# A nanobody against a bacterial DUF4258 protein

A phenylalanine in a loop was the landmark of this site on the target, a bacterial DUF4258 domain-containing protein. All structures and binding effects described here were predicted by computer rather than measured.

Target sequence: MQERNIRRDDVKNCIMHGEIIENYPDDFPHPSCLIYGYTINDRSVIHVVVSCNGENVGIITAYFPDSDEFENDLKTRKR

Starting nanobody, numbered sequentially rather than by an antibody scheme: QVQLVESGGGLVQAGGSLRLSCAASGSLRIILSMGWYRQAPGKQRELVAAIVGSGDTYYADSVKGRFTISRDNAKNTVYLQMNSLKPGDTAVYYCNLGQLTRYGREHYWGQGTQVTVSS

That phenylalanine, F28, lay among binder residues S33, Y37, L47, A50, N96 and H107. The binder's CDR2 met the target strand at I59 and I60, while CDR1 and CDR3 reached target Y63 and E69. Every substitution below was in the binder. Each mutant was built on and compared with the baseline, the best design so far, initially the starting nanobody.

## Around the F28 loop

The first mutant was N96E/R105S. N96 had packed against target F28, while R105 lay against target Y24 and salt-bridged D27. The pair rendered the binder far less potent in the prediction. S105 kept Y24 and hydrogen-bonded D27, but E96, S33 and A50 all lost hold of F28, suggesting a disturbed pocket.

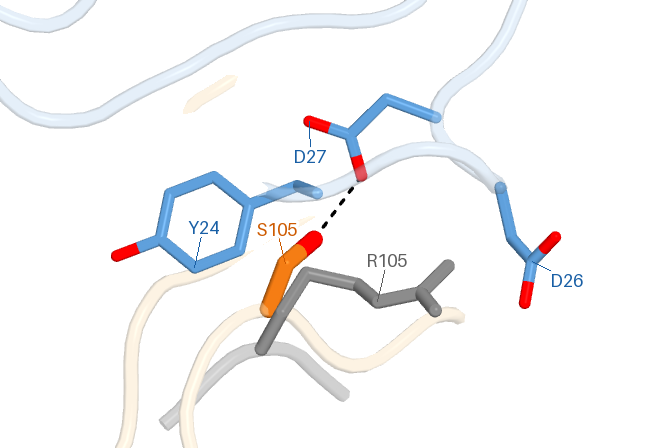
R105S beside target Y24, D26 and D27, with the old side chain gray, the new one orange and the target blue. Here and below, any dashes link polar atoms that lie close in one sampled model; the text goes by what most predictions agree on, which may be fewer bonds.

S54G/N96E changed the same F28 contact together with S54, which had hydrogen-bonded the backbone of target I59 and I60. It was predicted to be highly detrimental relative to the baseline. No reliable pose emerged, leaving the cause unclear.

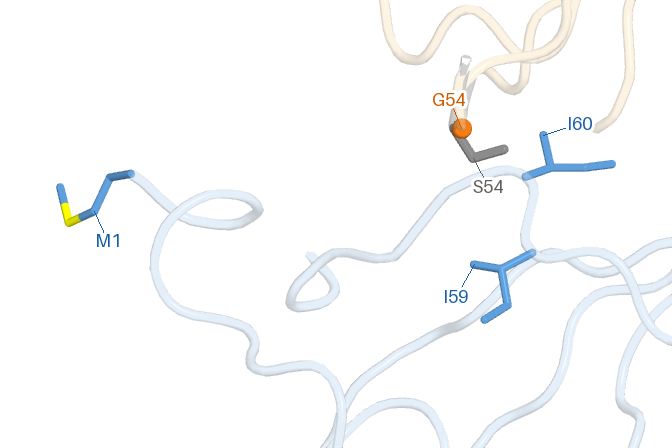
S54G near target I59 and I60.

G55R/Y58G replaced a glycine without steady contacts and a tyrosine resting on target P29. This mutant was computed to bind far more weakly than the baseline. Its placement was uncertain, although losing the ring against proline was a plausible cost.

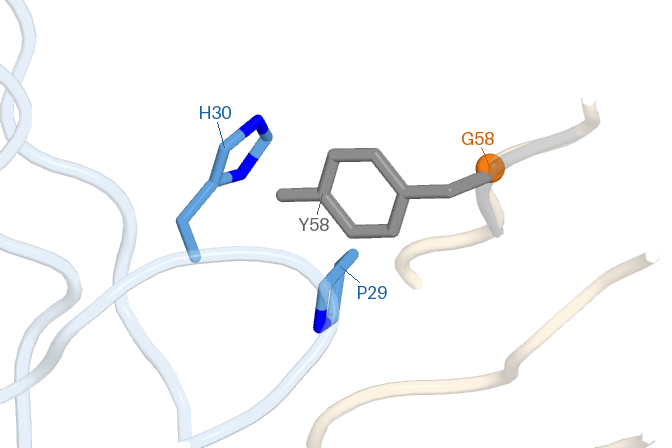
Y58G laid onto the earlier design's pose, near target P29 and H30.

## CDR1 and CDR2 along the target strand

In R29H/I30L, R29 had formed a salt bridge with target E69, and I30 had touched Y63. The substitutions lowered predicted potency. L30 reached both T61 and Y63, and binder R102 gained a backbone hydrogen bond to R77, but H29 found no steady partner. The lost charge pair may have outweighed those gains.

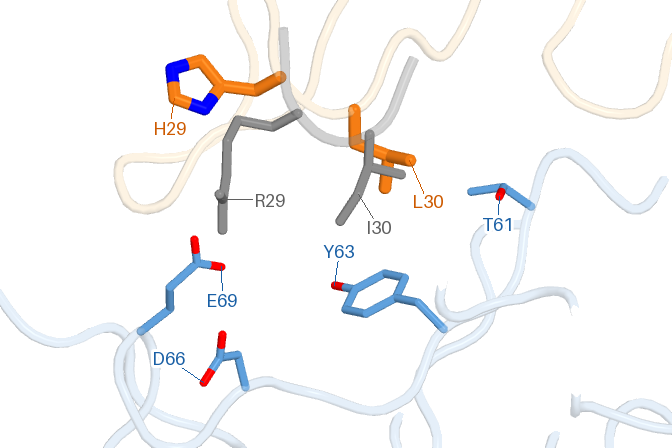
R29H/I30L near target T61, Y63 and E69.

V52T/Y58Q altered the residues packed against target I60 and P29, respectively. The pair was expected to be detrimental to binding. Q58 kept P29 and hydrogen-bonded target H30, but T52 only grazed P29, and binder H107 left F28. The new polar bond perhaps failed to repay the lost nonpolar packing.

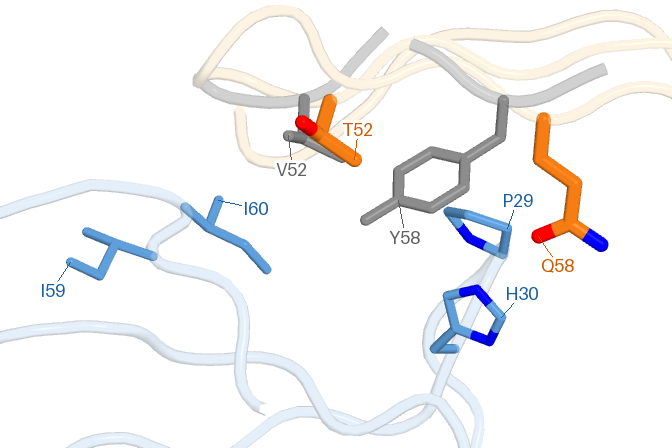
V52T/Y58Q near target P29, H30 and I60.

I30M/D56L changed the isoleucine on target Y63 and an aspartate that brushed I59. Against the baseline, modelled binding was weaker. M30 packed against T61 and Y63, and L56 against target G58, so the contacts did not explain the decline.

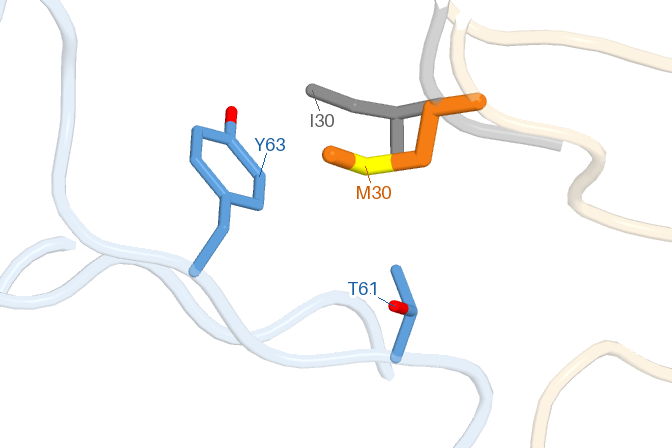
I30M beside target T61 and Y63.

S54L/L97W enlarged the serine bonded to the target strand and a leucine at the fringe of F28. It left the binder with far lower predicted potency. The complex could not be modelled confidently; either larger side chain might have caused crowding.

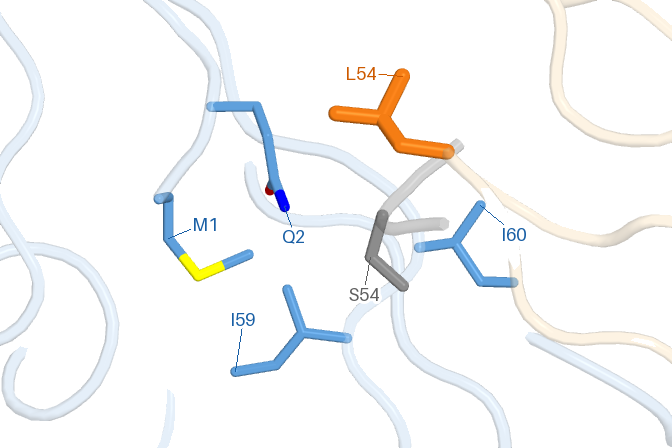
S54L near target I59 and I60.

V52T/G53A changed two neighbours at target I60, which V52 had packed against and G53 had scarcely reached. It was predicted to benefit binding and became the baseline. A53 now packed against I60, while T52 brushed P29. Because V52T had also appeared in a weaker mutant, the added alanine methyl was a tempting explanation, but it was not tested alone.

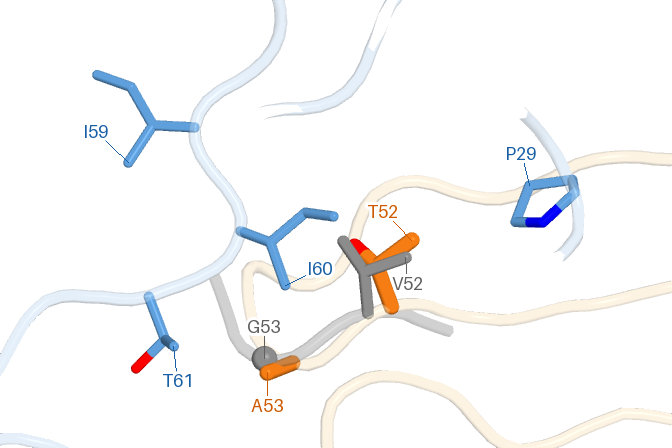
V52T/G53A near target P29 and I60.

## The strand edge and CDR3

In S54G/R105S, S54 had bonded the backbone of target I59 and I60 and packed against I60, while R105 had engaged Y24 and D27. The mutant was computed to bind more tightly and was carried forward. G54 kept the backbone bond to I60, S105 retained Y24, and both S105 and binder H107 hydrogen-bonded D27, plausibly replacing the salt bridge. Each substitution had earlier fared badly alongside N96E, so context apparently mattered.

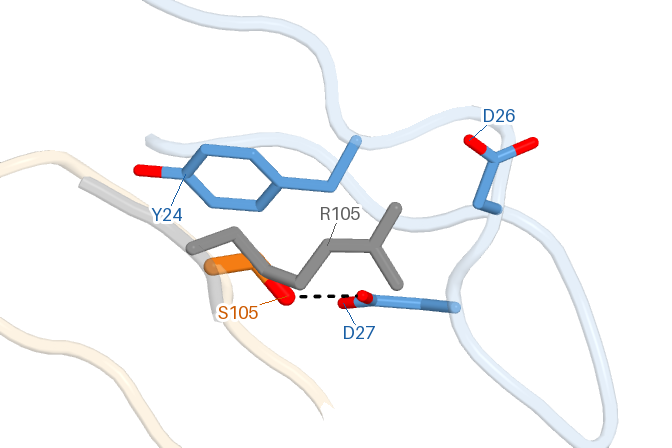
R105S beside target Y24, D26 and D27.

D56S/R102I replaced an aspartate grazing target G58 and an arginine that lay against E69 and made a backbone hydrogen bond to R77. It rendered the modelled binder less potent. S56 had no steady contact, and the backbone bond from I102 went to R79 instead. Removing a positive charge beside E69 may have been the cost.

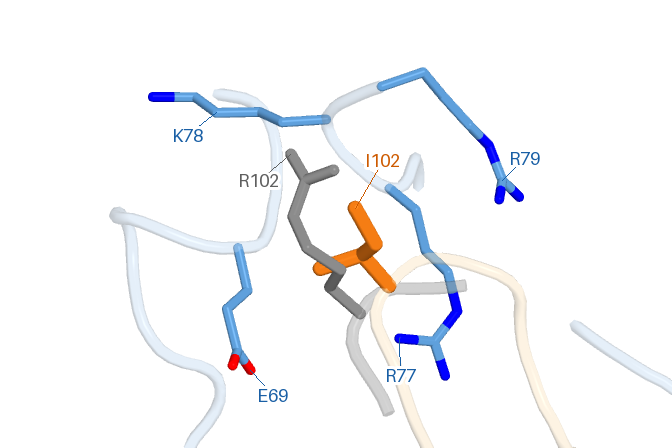
R102I near target E69, R77 and R79.

G35N/G54P replaced two glycines, one just reaching target F28 and the other backbone-bonded to I60. The pair was expected to be strongly detrimental. P54 touched I60 but lost the hydrogen bond, probably because proline lacks an amide hydrogen and restricts the backbone. N35 still only grazed F28, while binder S33 and A50 lost their packing there and L32 left target V49.

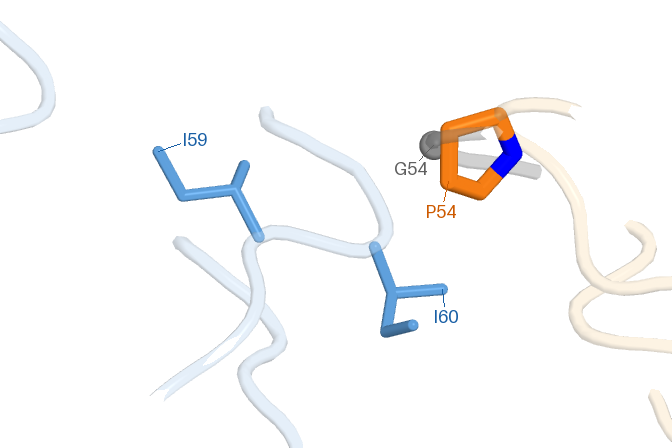
G54P beside target I59 and I60.

## The acidic rim

R29K/G104D changed the salt-bridge partner of target E69 and a glycine lightly touching E22, Y24 and R77. Predicted binding was far weaker than the baseline's. No dependable pose was found, but aspartate near E22 could have introduced repulsion.

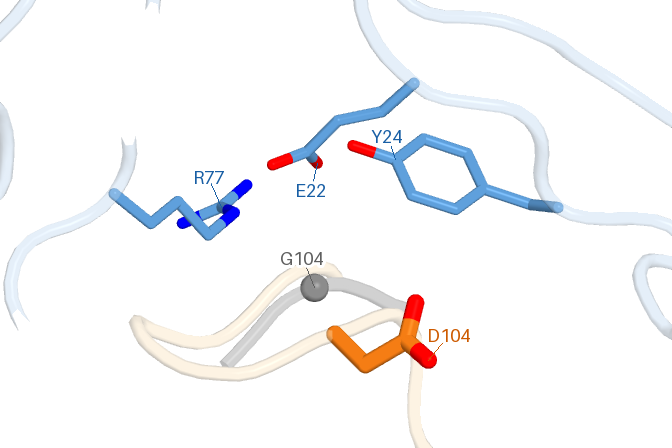
G104D near target E22, Y24 and R77.

L97G/G104D altered that glycine again, along with the leucine bordering target F28. It made the binder far less potent by computation. Again the pose was unresolved. The shared G104D came under suspicion, though neither mutant isolated it.

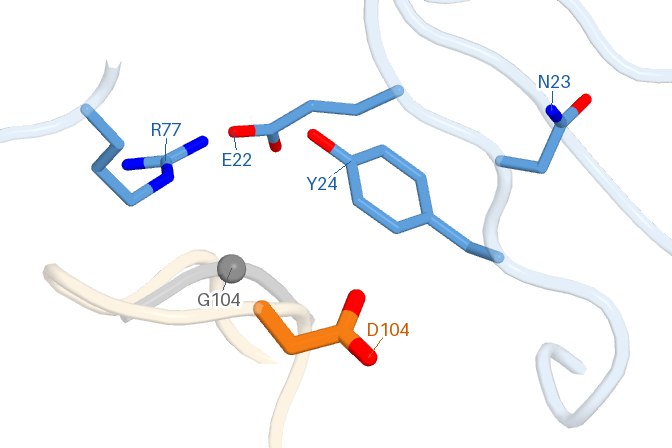
G104D near target E22, N23, Y24 and R77.

R29V/S33D replaced the arginine paired with target E69 and a serine that packed against F28 and bonded its backbone. It was predicted to harm binding greatly. V29 hardly reached E69, and D33 sat near the like charge of target D27. Binder L47 and A50 lost F28, although W109 gained it. A broken salt bridge and new repulsion probably both contributed.

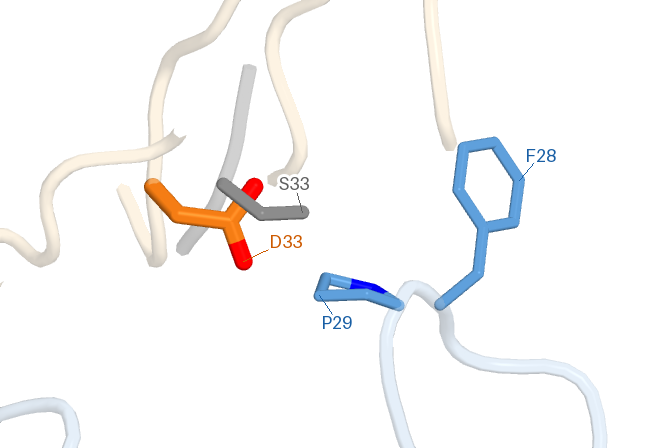
S33D beside target F28 and P29.

## CDR2 beside I60

G54E/Y58G changed the glycine bonded to target I60 and the tyrosine on P29. Compared with the baseline, it was computed to bind much more weakly. E54 packed against I59 and I60 without the backbone bond, and binder G58 made no steady contact. The mutant seemed to have lost two anchors at once.

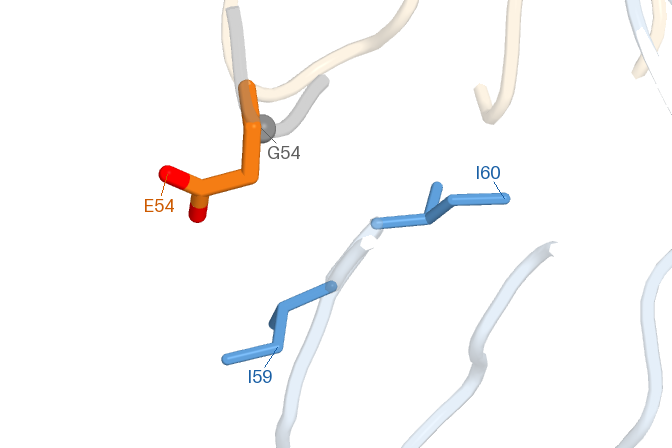
G54E beside target I59 and I60.

A53G/G54S restored two starting residues where A53 had packed against target I60 and G54 had bonded its backbone. It rendered the binder less potent in the prediction. S54 regained its I59 bond and I60 packing, but G53 only skimmed I60. This fitted a useful role for the alanine methyl and suggested that the extra hydrogen bond was dispensable.

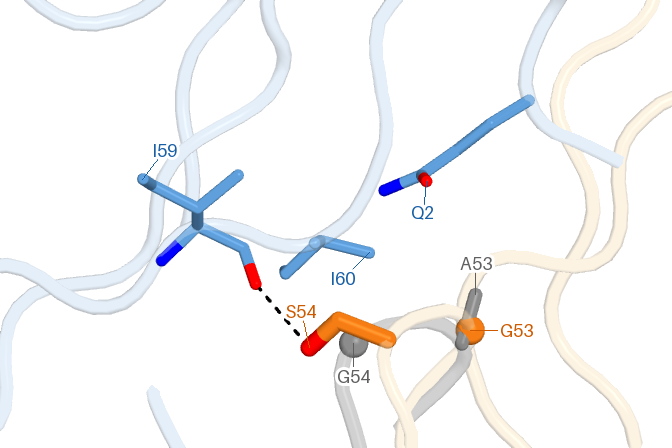
A53G/G54S near target I59 and I60.

## The F28 pocket and neighbouring aromatics

S33A/N96E changed two residues packed against target F28, with S33 also bonding its backbone. The pair was predicted to be beneficial and became the baseline. Both new side chains packed against F28, although the serine's bond disappeared, as did one from binder H107 to the target D26 backbone. N96E had fared badly with serine at 33, so the smaller alanine may have made room for glutamate, but the intervening substitutions could also have mattered.

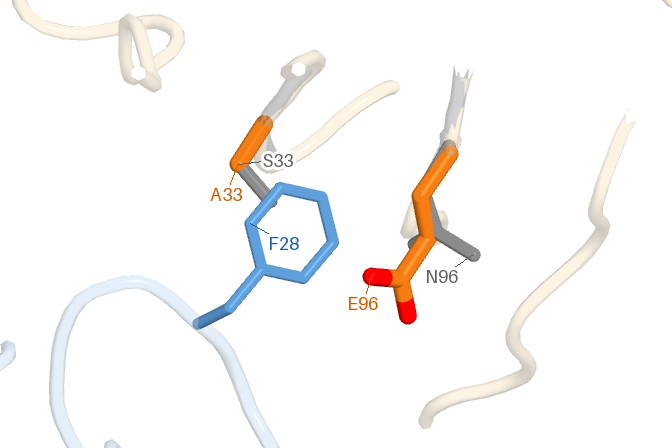
S33A/N96E around target F28.

G35W/D56N altered residues in marginal contact with target F28 and G58, respectively. Modelled binding was far weaker than the baseline's. There was no trustworthy pose to inspect, but tryptophan might have overfilled the F28 pocket.

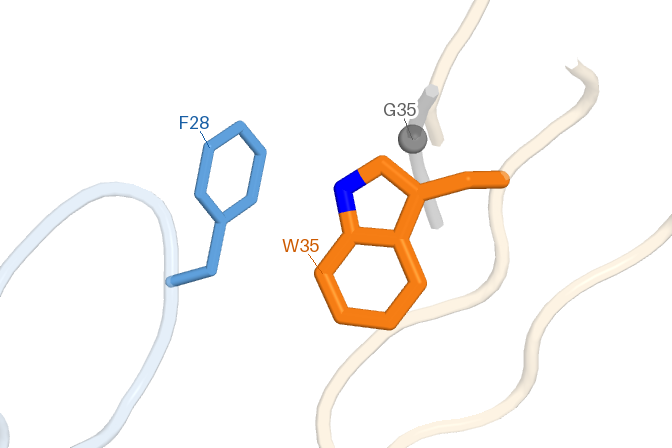
G35W beside target F28.

In L100I/S105K, L100 had touched target Y24 and Y63, while S105 had touched Y24 and hydrogen-bonded D27. The pair reduced predicted potency. K105 formed a salt bridge with D27, but binder H107 lost its D27 contacts and I100 lost Y63. Those losses apparently outweighed the new charge pair.

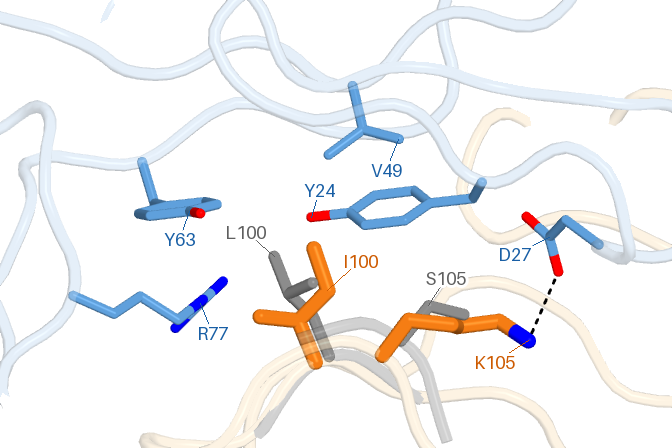
L100I/S105K near target Y24, D27 and Y63.

## The whole interface

The best design carried S33A/V52T/G53A/S54G/N96E/R105S. It had a confidently modelled interface and was predicted to bind far better than the starting nanobody.

Final sequence: QVQLVESGGGLVQAGGSLRLSCAASGSLRIILAMGWYRQAPGKQRELVAAITAGGDTYYADSVKGRFTISRDNAKNTVYLQMNSLKPGDTAVYYCELGQLTRYGSEHYWGQGTQVTVSS

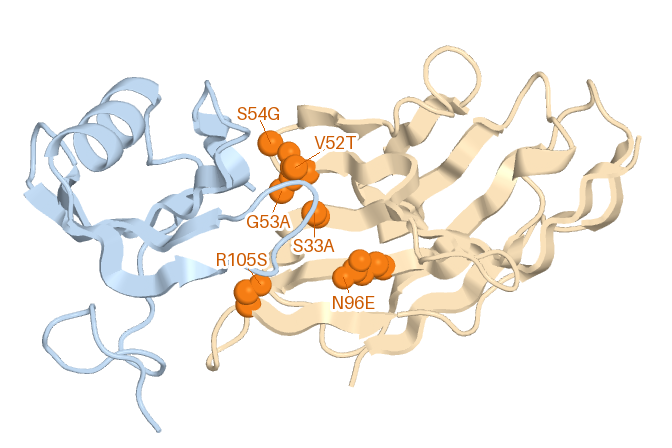
The final complex, with the target pale blue, the binder pale orange and side chains differing from the start as orange spheres.

The predictions favored a close-fitting pocket for target F28, lined by binder A33, A50, E96 and H107, with E96 succeeding only in the design that also had A33. Beside it, they favored an aromatic Y58 against target P29. At target I60, they preferred nonpolar packing from L32 and a small A53, with G54 preserving the backbone hydrogen bond.

Around the rim, the preferred design kept R29 and R102 near target E69, I30 against T61 and Y63, and L100 across Y24 and Y63. Polar S105 and H107 shared target D27.

Since substitutions came in pairs, the cautions for single positions remained inferences. The predictions disfavored larger residues at binder position 35, leucine, proline or glutamate at 54, aspartate at 33 or 104 near the target's own acids, and replacement of R29 or Y58.